User: The target is a bacterial CYTH domain protein, and the site is a stretch of strands with their adjoining loops. The binder is a nanobody, numbered sequentially rather than by an antibody scheme.

Target: MEIERKFLLKGDDWRSRILSSIEIKQGYISDVPERTVRIRITQNKAWLTIKGTTKGIKREEFEFEICKADAEKMLVVFCDNNKIIKTRHIVKHQNRTWEIDEFEGKLKGLIIAETELESENEVIELPEWLGKEVSYDSRYFNSNLIKETFTDEGFS

Starting binder: QVQLQESGGGLVQPGGSLRLSCAASGSTISDYIVGWYRQVPGKERELVATINVGGSKFFADSARGRFTISRGNAKNTVYLQMNNLKPEDTAVYYCWSYDIDGGGKDTWGQGTQVTVSS

This is the structural model for those sequences.
């Protein structure tokens, strides 16, 4: 079970707070909302992830580490036009970890902050560098972002 | 699943030094961002120092210049060397790790008490 909230960013003050960054390359074998199938490659690991339908800010999630060589091949064979490349930055605000994804390619300019919750009802203190919450906007699901182009005026 | 165990806390006089150890089991610590937090009763935990996978370090203003952080990968351990300790450094110190390359999960140790008192 994955429970998360997502926000746009306001300004650049979060950049001085970055603890670490990693490049993520991912692609979708299936982008069907009820059963997305994602291949993700990070620095030294690769993952197969299956997610169910989002209900509110929750969705079922099953994640399996897989061989990186296999994942590279699966991205080429099955995910041709369904790829995302992004840099994930880790920022702490008080006791909470924030993942700030800075997208590239067709999505260049899009930056999304995410944090995982233990329950839907968890109250969190929002850093001042967050902008609009987009948790409930399905256009910001990575599986839907593969279909988008981002510009200074938003999605096109 | 990584598990973290702190050690090295204790009672020390102002100006003294302590070295905290964070031993990891269940996974290789070099694959994680690792750091130290501290908590004074009645206050939230505050970040003290981190070391990322590539070896880059981050220090809170209160720690910069007095504390150092290092990784002993052969012993699967991260160390916090605390020098010139002050009464304000008295707290429970927690080891923390984050799996940036995988599941994106925080892990915390149980904490070790540091007391700086004359």
């Amino acid at each position: 079970m994955e429970i998360e909230r997502k926000f746009l960013l306001k300004g650049d003050d979060w950049r001085s707070r970055i603890l670490s960054s990693i490049e993520i390359k991912q692609g979708y074998i299936s982008d069907v909302p009820e059963r997305t199938v994602r291949i993700r490659i990070t620095q030294n690991k690769a993952w197969l992830t299956i997610k169910g339908t989002t209900k509110g800010i929750k969705r079922e999630e099953f994640e399996f580490e897989i061989c990186k060589a296999d994942a590279e091949k699966m991205l080429v064979v099955f995910c041709d036009n369904n790829k995302i490349i992004k840099t994930r930055h880790i920022v702490k605000h008080q006791n909470r970890t924030w993942e700030i994804d800075e997208f590239e390619g067709k999505l260049k300019g899009l930056i999304i902050a995410e944090t995982e919750l233990e329950s839907e009802n968890e109250v969190i203190e929002l850093p001042e560098w967050l902008g609009k919450e987009v948790s409930y906007d399905s256009r910001y699901f990575n599986s839907n972002l593969i279909k988008e182009t981002f510009t200074d005026e938003g999605f096109s | 699943q990584v598990q973290l165990q702190e050690s090295g806390g204790g009672l020390v006089q102002p100006g003294g030094s302590l070295r905290l150890s964070c031993a990891a089991s269940g996974s290789t610590i070099s694959d994680y961002i690792v750091g130290w937090y501290r908590q004074v009763p009645g206050k939230e935990r505050e970040l003290v120092a981190t070391i990322n996978v590539g070896g880059s370090k981050f220090f809170a203003d209160s720690a910069r210049g007095r504390f150092t952080i290092s990784r002993g990968n052969a012993k699967n351990t991260v160390y916090l060397q605390m020098n010139n300790l002050k009464p304000e450094d008295t707290a429970v110190y927690y080891c923390w790790s984050y799996d940036i390359d995988g599941g994106g999960k925080d892990t915390w140790g149980q904490g070790t008490q540091v007391t700086v008192s004359s």

How are edits judged?

Advisor: Each variant is compared with the template, the best design so far. All structures and outcomes are computational, so a prediction decides each verdict, not an assay.

User: Binder Tyr98 lies against target Ile90, Thr97 and Glu99, hydrogen-bonding to the last. Is isoleucine in place of Tyr98 harmful or helpful to the complex?

Advisor: Very harmful, by prediction. The binder no longer has a reliable placement, perhaps because a rigid, branched side chain suits this partly polar patch poorly.

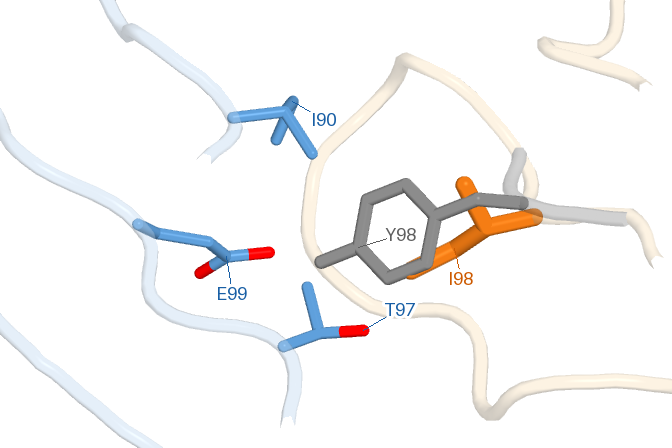
Isoleucine (new, orange) in place of Tyr98 (old, gray), with target Ile90, Thr97 and Glu99 (blue). The close-ups each come from a single predicted structure, whose polar contacts are dashed; some don't hold up in repeat predictions, and the text doesn't count them.

User: Take serine in place of Asn52, phenylalanine in place of Tyr98 and asparagine in place of Ile100. Asn52 touches target Ser20, while Ile100 covers Ser20, Ser21, Ile22 and Ile90. Is this likely to strengthen binding?

Advisor: No, it is predicted to weaken it greatly. No trustworthy complex emerges, and the blame cannot be divided among the edits.

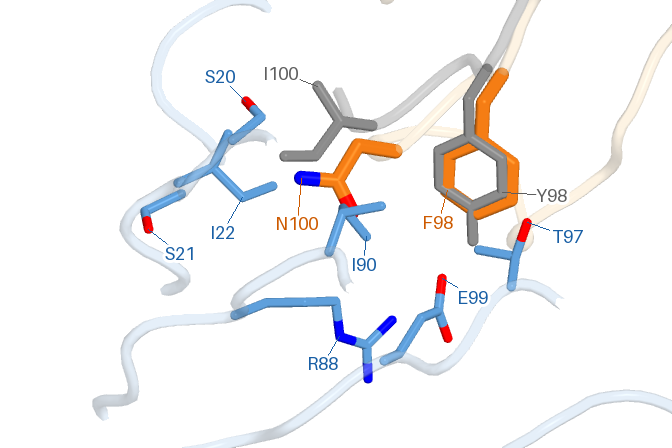
Asparagine at 100 and phenylalanine at 98, near target Ile22, Ile90 and Glu99.

User: Binder Ile33 rests on target Ser20 and Ile90. How should leucine in place of Ile33 rank against the template?

Advisor: Above it in predicted binding, so this becomes the template. Leu33 keeps both contacts and adds target Leu19, which binder Leu47 now also meets. Branching farther from the backbone probably helps it span this hydrophobic patch.

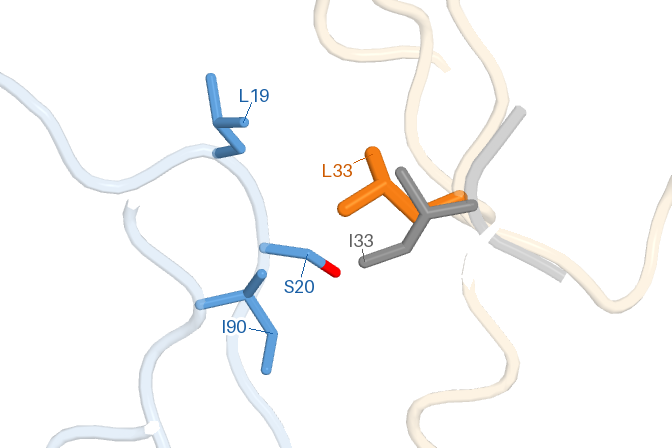
Leucine in place of Ile33, with target Leu19, Ser20 and Ile90.

User: Would methionine in place of Ile100, which sits over target Ser20 to Ile22 and Ile90, hurt binding?

Advisor: No real effect is predicted, and Ile100 stays. Methionine covers the same residues, suggesting some freedom in hydrophobic shape here.

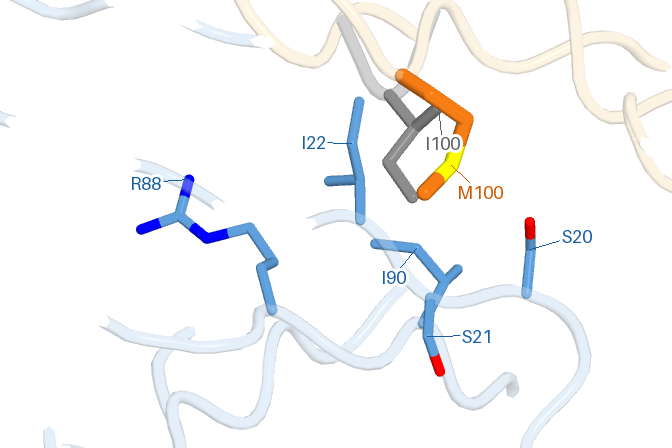
Methionine in place of Ile100, with target Ser20, Ile22 and Ile90.

User: Binder Asp99 forms a salt bridge with target Lys45, and binder Gly104 grazes target Glu99. Are tryptophan in place of Asp99 and lysine in place of Gly104 harmful or helpful?

Advisor: Harmful, as modelled. Trp99 meets target Trp47, and Lys104 pairs with target Glu2 and Glu114 but approaches Arg88. That repulsion, or losing Asp99's bridge, may outweigh the gains.

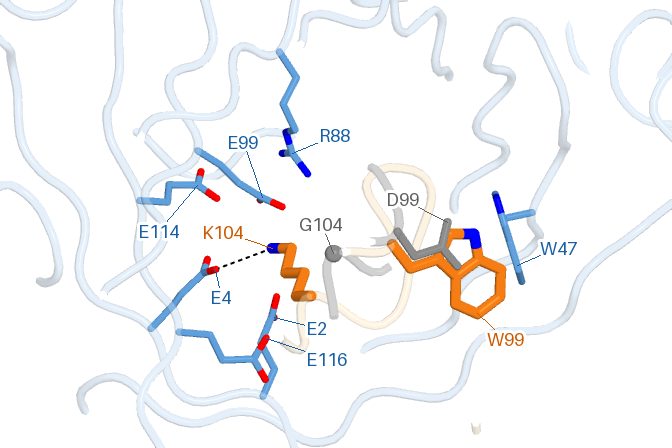
Lysine at 104 and tryptophan at 99, with target Glu2, Trp47, Arg88 and Glu114.

User: Consider tryptophan in place of Asn52, glutamine in place of Trp96 and isoleucine in place of Gly102. The old residues respectively bond to target Leu19's backbone, lean on Lys92 and brush Trp47. Is stronger binding likely?

Advisor: No, much weaker binding is expected. Without a dependable pose, crowding at 52 and lost packing at 96 are only guesses.

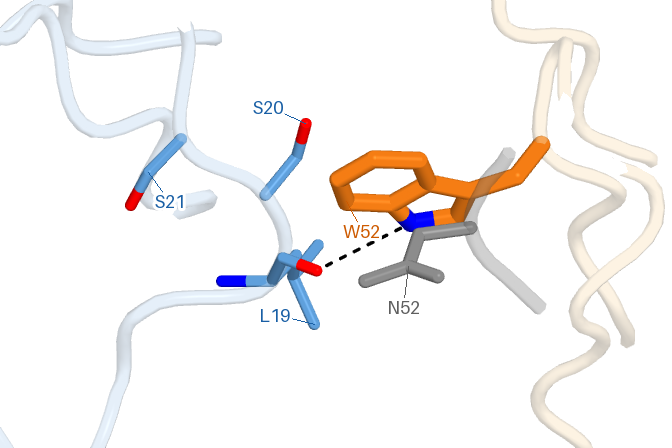
Tryptophan in place of Asn52, with target Leu19, Ser20 and Ser21.

User: Binder Leu33 spans target Leu19, Ser20 and Ile90, while Asp101 hydrogen-bonds to the target's Thr42 to Asn44 loop and Trp47. Where does tyrosine in place of Leu33, with leucine in place of Asp101, rank?

Advisor: Far below the template, with no convincing predicted arrangement. Tyrosine may be too large, and leucine's side chain cannot hydrogen-bond; either could be responsible.

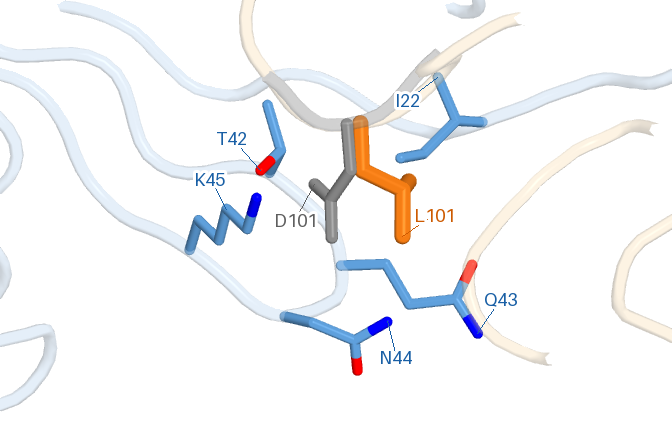
Leucine in place of Asp101, overlaid on the earlier design's pose beside target Thr42 to Lys45.

User: Would alanine in place of Asp101, alone at that same loop, hurt binding?

Advisor: Yes, it is predicted to hurt. Ala101 touches target Thr42 and makes a backbone bond to Arg40, but the loop hydrogen bonds vanish. The loop seems to want a side chain that accepts them.

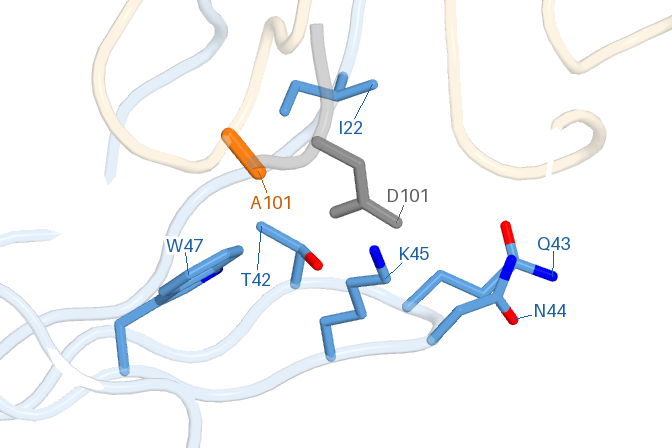
Alanine in place of Asp101, with target Thr42, Gln43 and Asn44.

User: Binder Ile100 covers target Ser20 to Ile22 and Ile90, and Gly102 just reaches Trp47. Are asparagine in place of Ile100 and phenylalanine in place of Gly102 harmful or helpful?

Advisor: Strongly harmful in the prediction. Phe102 settles against target Trp47 and Glu63, while Asn100 retains only Ile22 and Ile90. A polar amide against two isoleucines is a plausible cost, though neither edit is isolated.

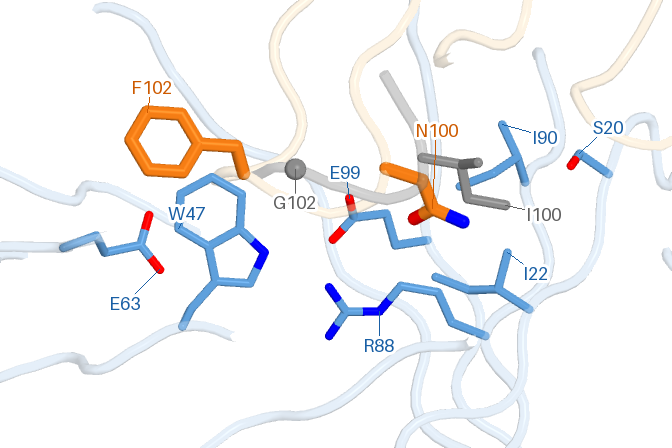
Asparagine at 100 and phenylalanine at 102, with target Ile22, Trp47, Glu63 and Ile90.

User: Now take threonine in place of Asn52, arginine in place of Tyr98, histidine in place of Gly102 and threonine in place of Gly104. Asn52 holds target Leu19's backbone, Tyr98 covers Ile90, Thr97 and Glu99, and the glycines skim Trp47 and Glu99. Is this likely to strengthen binding?

Advisor: No, predicted binding falls sharply. Arg98 forms a salt bridge with target Glu99 and His102 bonds to Glu63, but position 98 leaves Ile90 and Thr52 loses the backbone bond. The new polar pairs apparently cannot compensate.

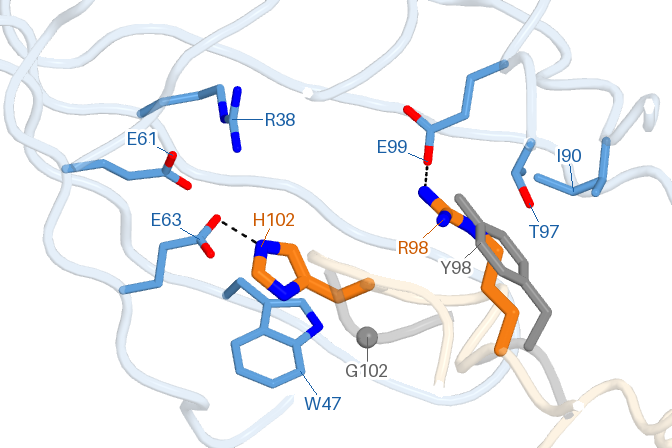
Arginine at 98 and histidine at 102, with target Trp47, Glu63, Ile90 and Glu99.

User: How does a variant rank with lysine in place of Gly54, valine in place of Ile100 and arginine in place of Gly102? Gly54 has no stable partner, Ile100 covers the target's Ile22 patch, and Gly102 grazes Trp47.

Advisor: Above the template, by prediction, and all three edits carry forward. Val100 keeps target Ile22 and Ile90, Lys54 scarcely reaches Gln43, and Arg102 lies on Trp47 while pairing with Glu63. Arginine plausibly suits an aromatic ring beside an acid, but the credit is shared.

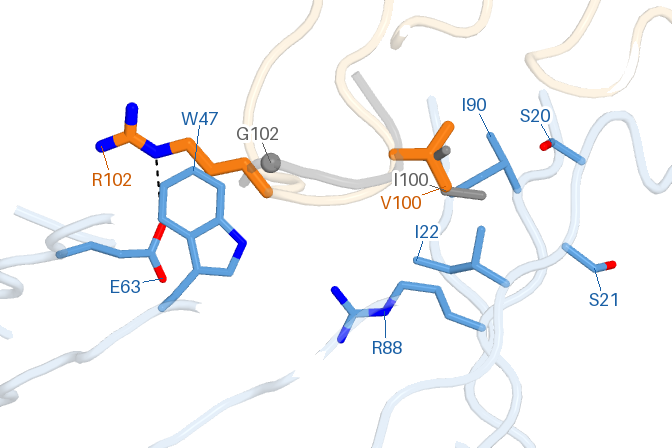
Valine at 100 and arginine at 102, with target Ile22, Trp47, Glu63 and Ile90.

User: Binder Tyr98 still contacts target Ile90, Thr97 and Glu99. Would asparagine in place of Tyr98 hurt?

Advisor: No, the prediction shows little change, and Tyr98 stays. Asn98 only brushes target Thr97, so contacts do not explain why it fares better than isoleucine. This template may depend less on position 98.

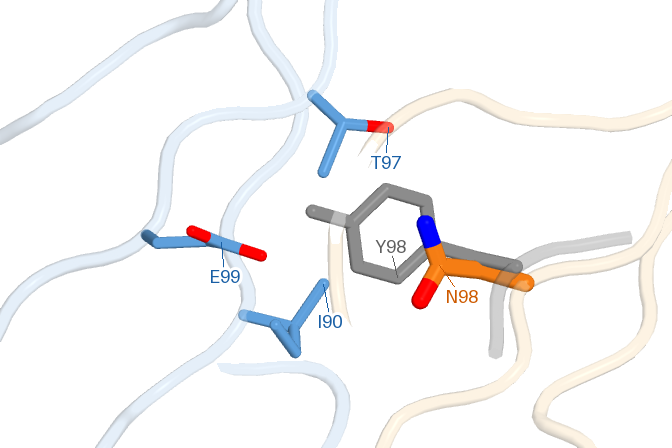
Asparagine in place of Tyr98, with target Ile90, Thr97 and Glu99.

User: Binder Lys57 makes no lasting contact, and Asp101 now holds only target Thr42. Are threonine in place of Lys57 and glutamate in place of Asp101 harmful or helpful?

Advisor: Helpful, as computed, and both join the template. Glu101 hydrogen-bonds to target Thr42, Asn44 and the backbone from Gln43 to Lys45, while Thr57 finds no steady partner. The longer acid's reach is the likelier explanation, although it is not tested alone.

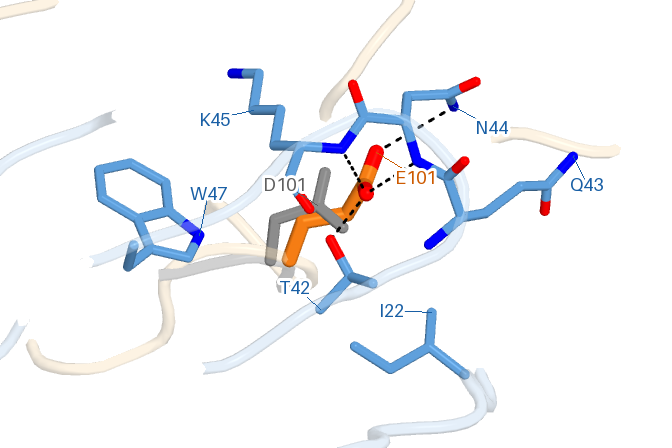
Glutamate in place of Asp101, with target Thr42 to Lys45.

User: Binder Leu33 touches target Leu19, Ser20 and Ile90, and Arg102 engages Trp47 and Glu63. Are valine in place of Leu33 and isoleucine in place of Arg102 likely to strengthen binding?

Advisor: No, a large loss is predicted. Val33 merely grazes target Ser20, and Ile102 keeps Trp47 without the salt bridge. Shorter reach and lost charge may both matter.

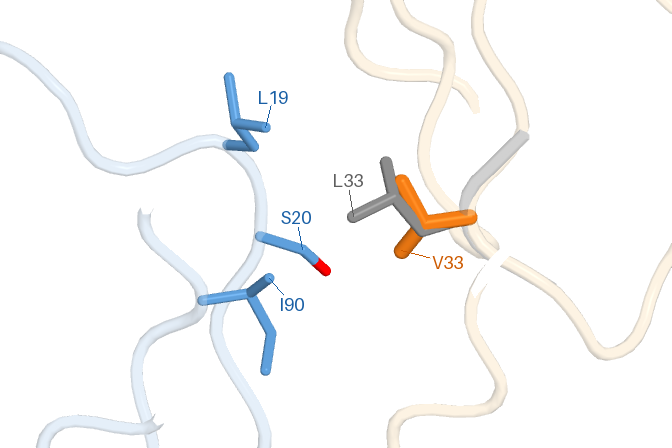
Valine in place of Leu33, with target Leu19, Ser20 and Ile90.

User: With Val100 on target Ile22 and Ile90, and Arg102 on Trp47 and Glu63, how do lysine in place of Val100 and threonine in place of Arg102 rank?

Advisor: Far below the template in predicted binding, and the pose is uncertain. The pair presumably puts charge on a hydrophobic patch while removing it beside an acid.

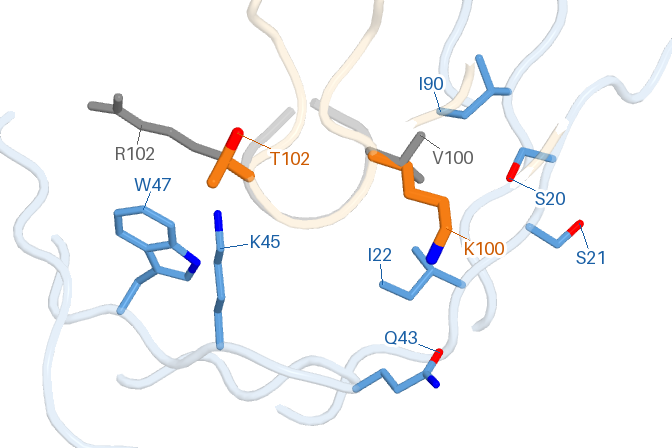
Lysine at 100 and threonine at 102, with target Ile22, Trp47 and Ile90.

User: Take glutamate in place of Asp31, serine in place of Val53, asparagine in place of Phe58 and phenylalanine in place of Trp96. Asp31 skims target Lys45, Val53 lacks a regular partner, Phe58 touches Leu19, and Trp96 touches Lys92. Would this hurt?

Advisor: No, it is actually predicted to help, and this becomes the template. Glu31 hydrogen-bonds to target Asn44, while Asn58 and Phe96 keep their predecessors' partners. The added loop bond may contribute, but no single edit can be credited.

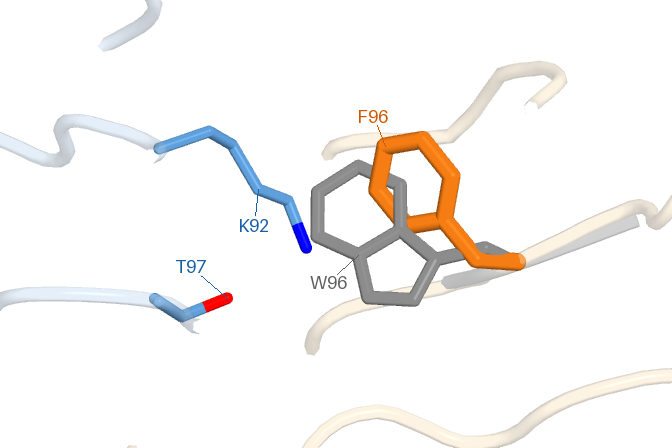
Phenylalanine in place of Trp96, with target Lys92 and Thr97.

User: Binder Lys105 lies along target Glu116 and forms a salt bridge with Glu118. Is valine in place of Lys105 harmful or helpful?

Advisor: Neither; it is modelled as roughly neutral, so Lys105 stays. Valine keeps only target Glu116, suggesting that the bridge adds little.

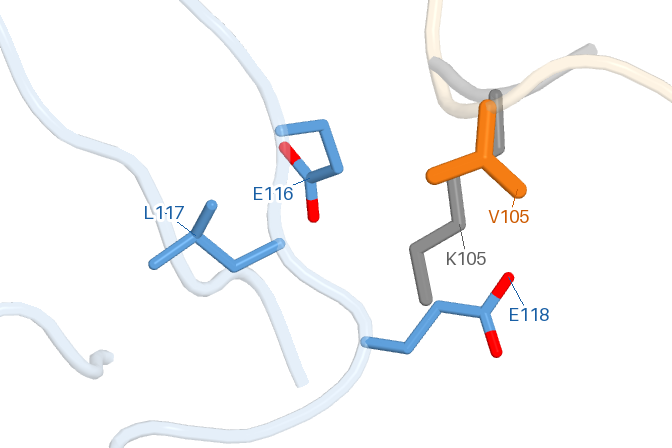
Valine in place of Lys105, with target Glu116, Leu117 and Glu118.

User: Binder Asn58 touches target Leu19, and Glu101 bonds along Thr42 to Asn44. Are histidine in place of Asn58 and serine in place of Glu101 likely to strengthen binding?

Advisor: No, weaker binding is predicted. His58 keeps target Leu19, and Ser101 bonds to Thr42 and Trp47 but loses Gln43 and Asn44. Serine is probably too short to engage the whole loop.

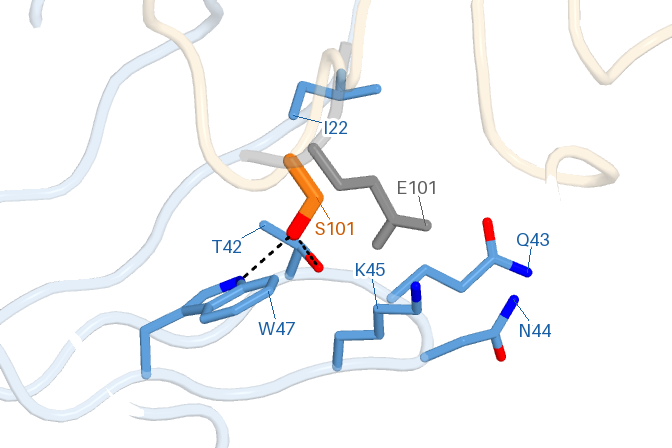
Serine in place of Glu101, with target Thr42, Gln43, Asn44 and Trp47.

User: Which design comes out best overall?

Advisor: The current template, with Glu31, Leu33, Ser53, Lys54, Thr57, Asn58, Phe96, Val100, Glu101 and Arg102. It is predicted to bind far better than the start, with a confidently modelled interface.

Final binder: QVQLQESGGGLVQPGGSLRLSCAASGSTISEYLVGWYRQVPGKERELVATINSKGSTNFADSARGRFTISRGNAKNTVYLQMNNLKPEDTAVYYCFSYDVERGGKDTWGQGTQVTVSS

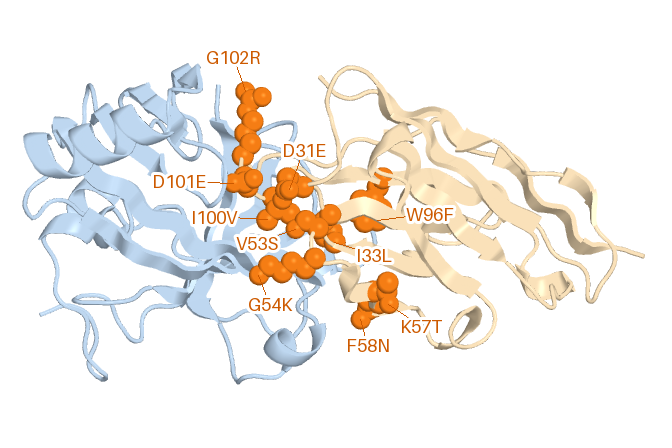
The final complex, with the target pale blue, the binder pale orange and side chains changed from the start as orange spheres.

User: What does this target want from a binder?

Advisor: The predictions favor hydrophobic cover for target Leu19, Ile22 and Ile90, from leucine at binder position 33 and a nonpolar residue at 100. They favor an acid at 101, apparently best as glutamate, for the target's Thr42 loop, and arginine at 102 for its Trp47 and Glu63. Target Lys92 is held by binder Tyr37, an aromatic residue at 96 and Asp106, though Tyr37 and Asp106 are never varied.

Binder position 105 looks tolerant, while 98 accepts asparagine in one template and rejects isoleucine in another. The predictions argue against removing the acid at 101. From combined edits only, they also disfavor polar or charged residues at 100, valine or tyrosine at 33, and giving up Asn52 or Arg102.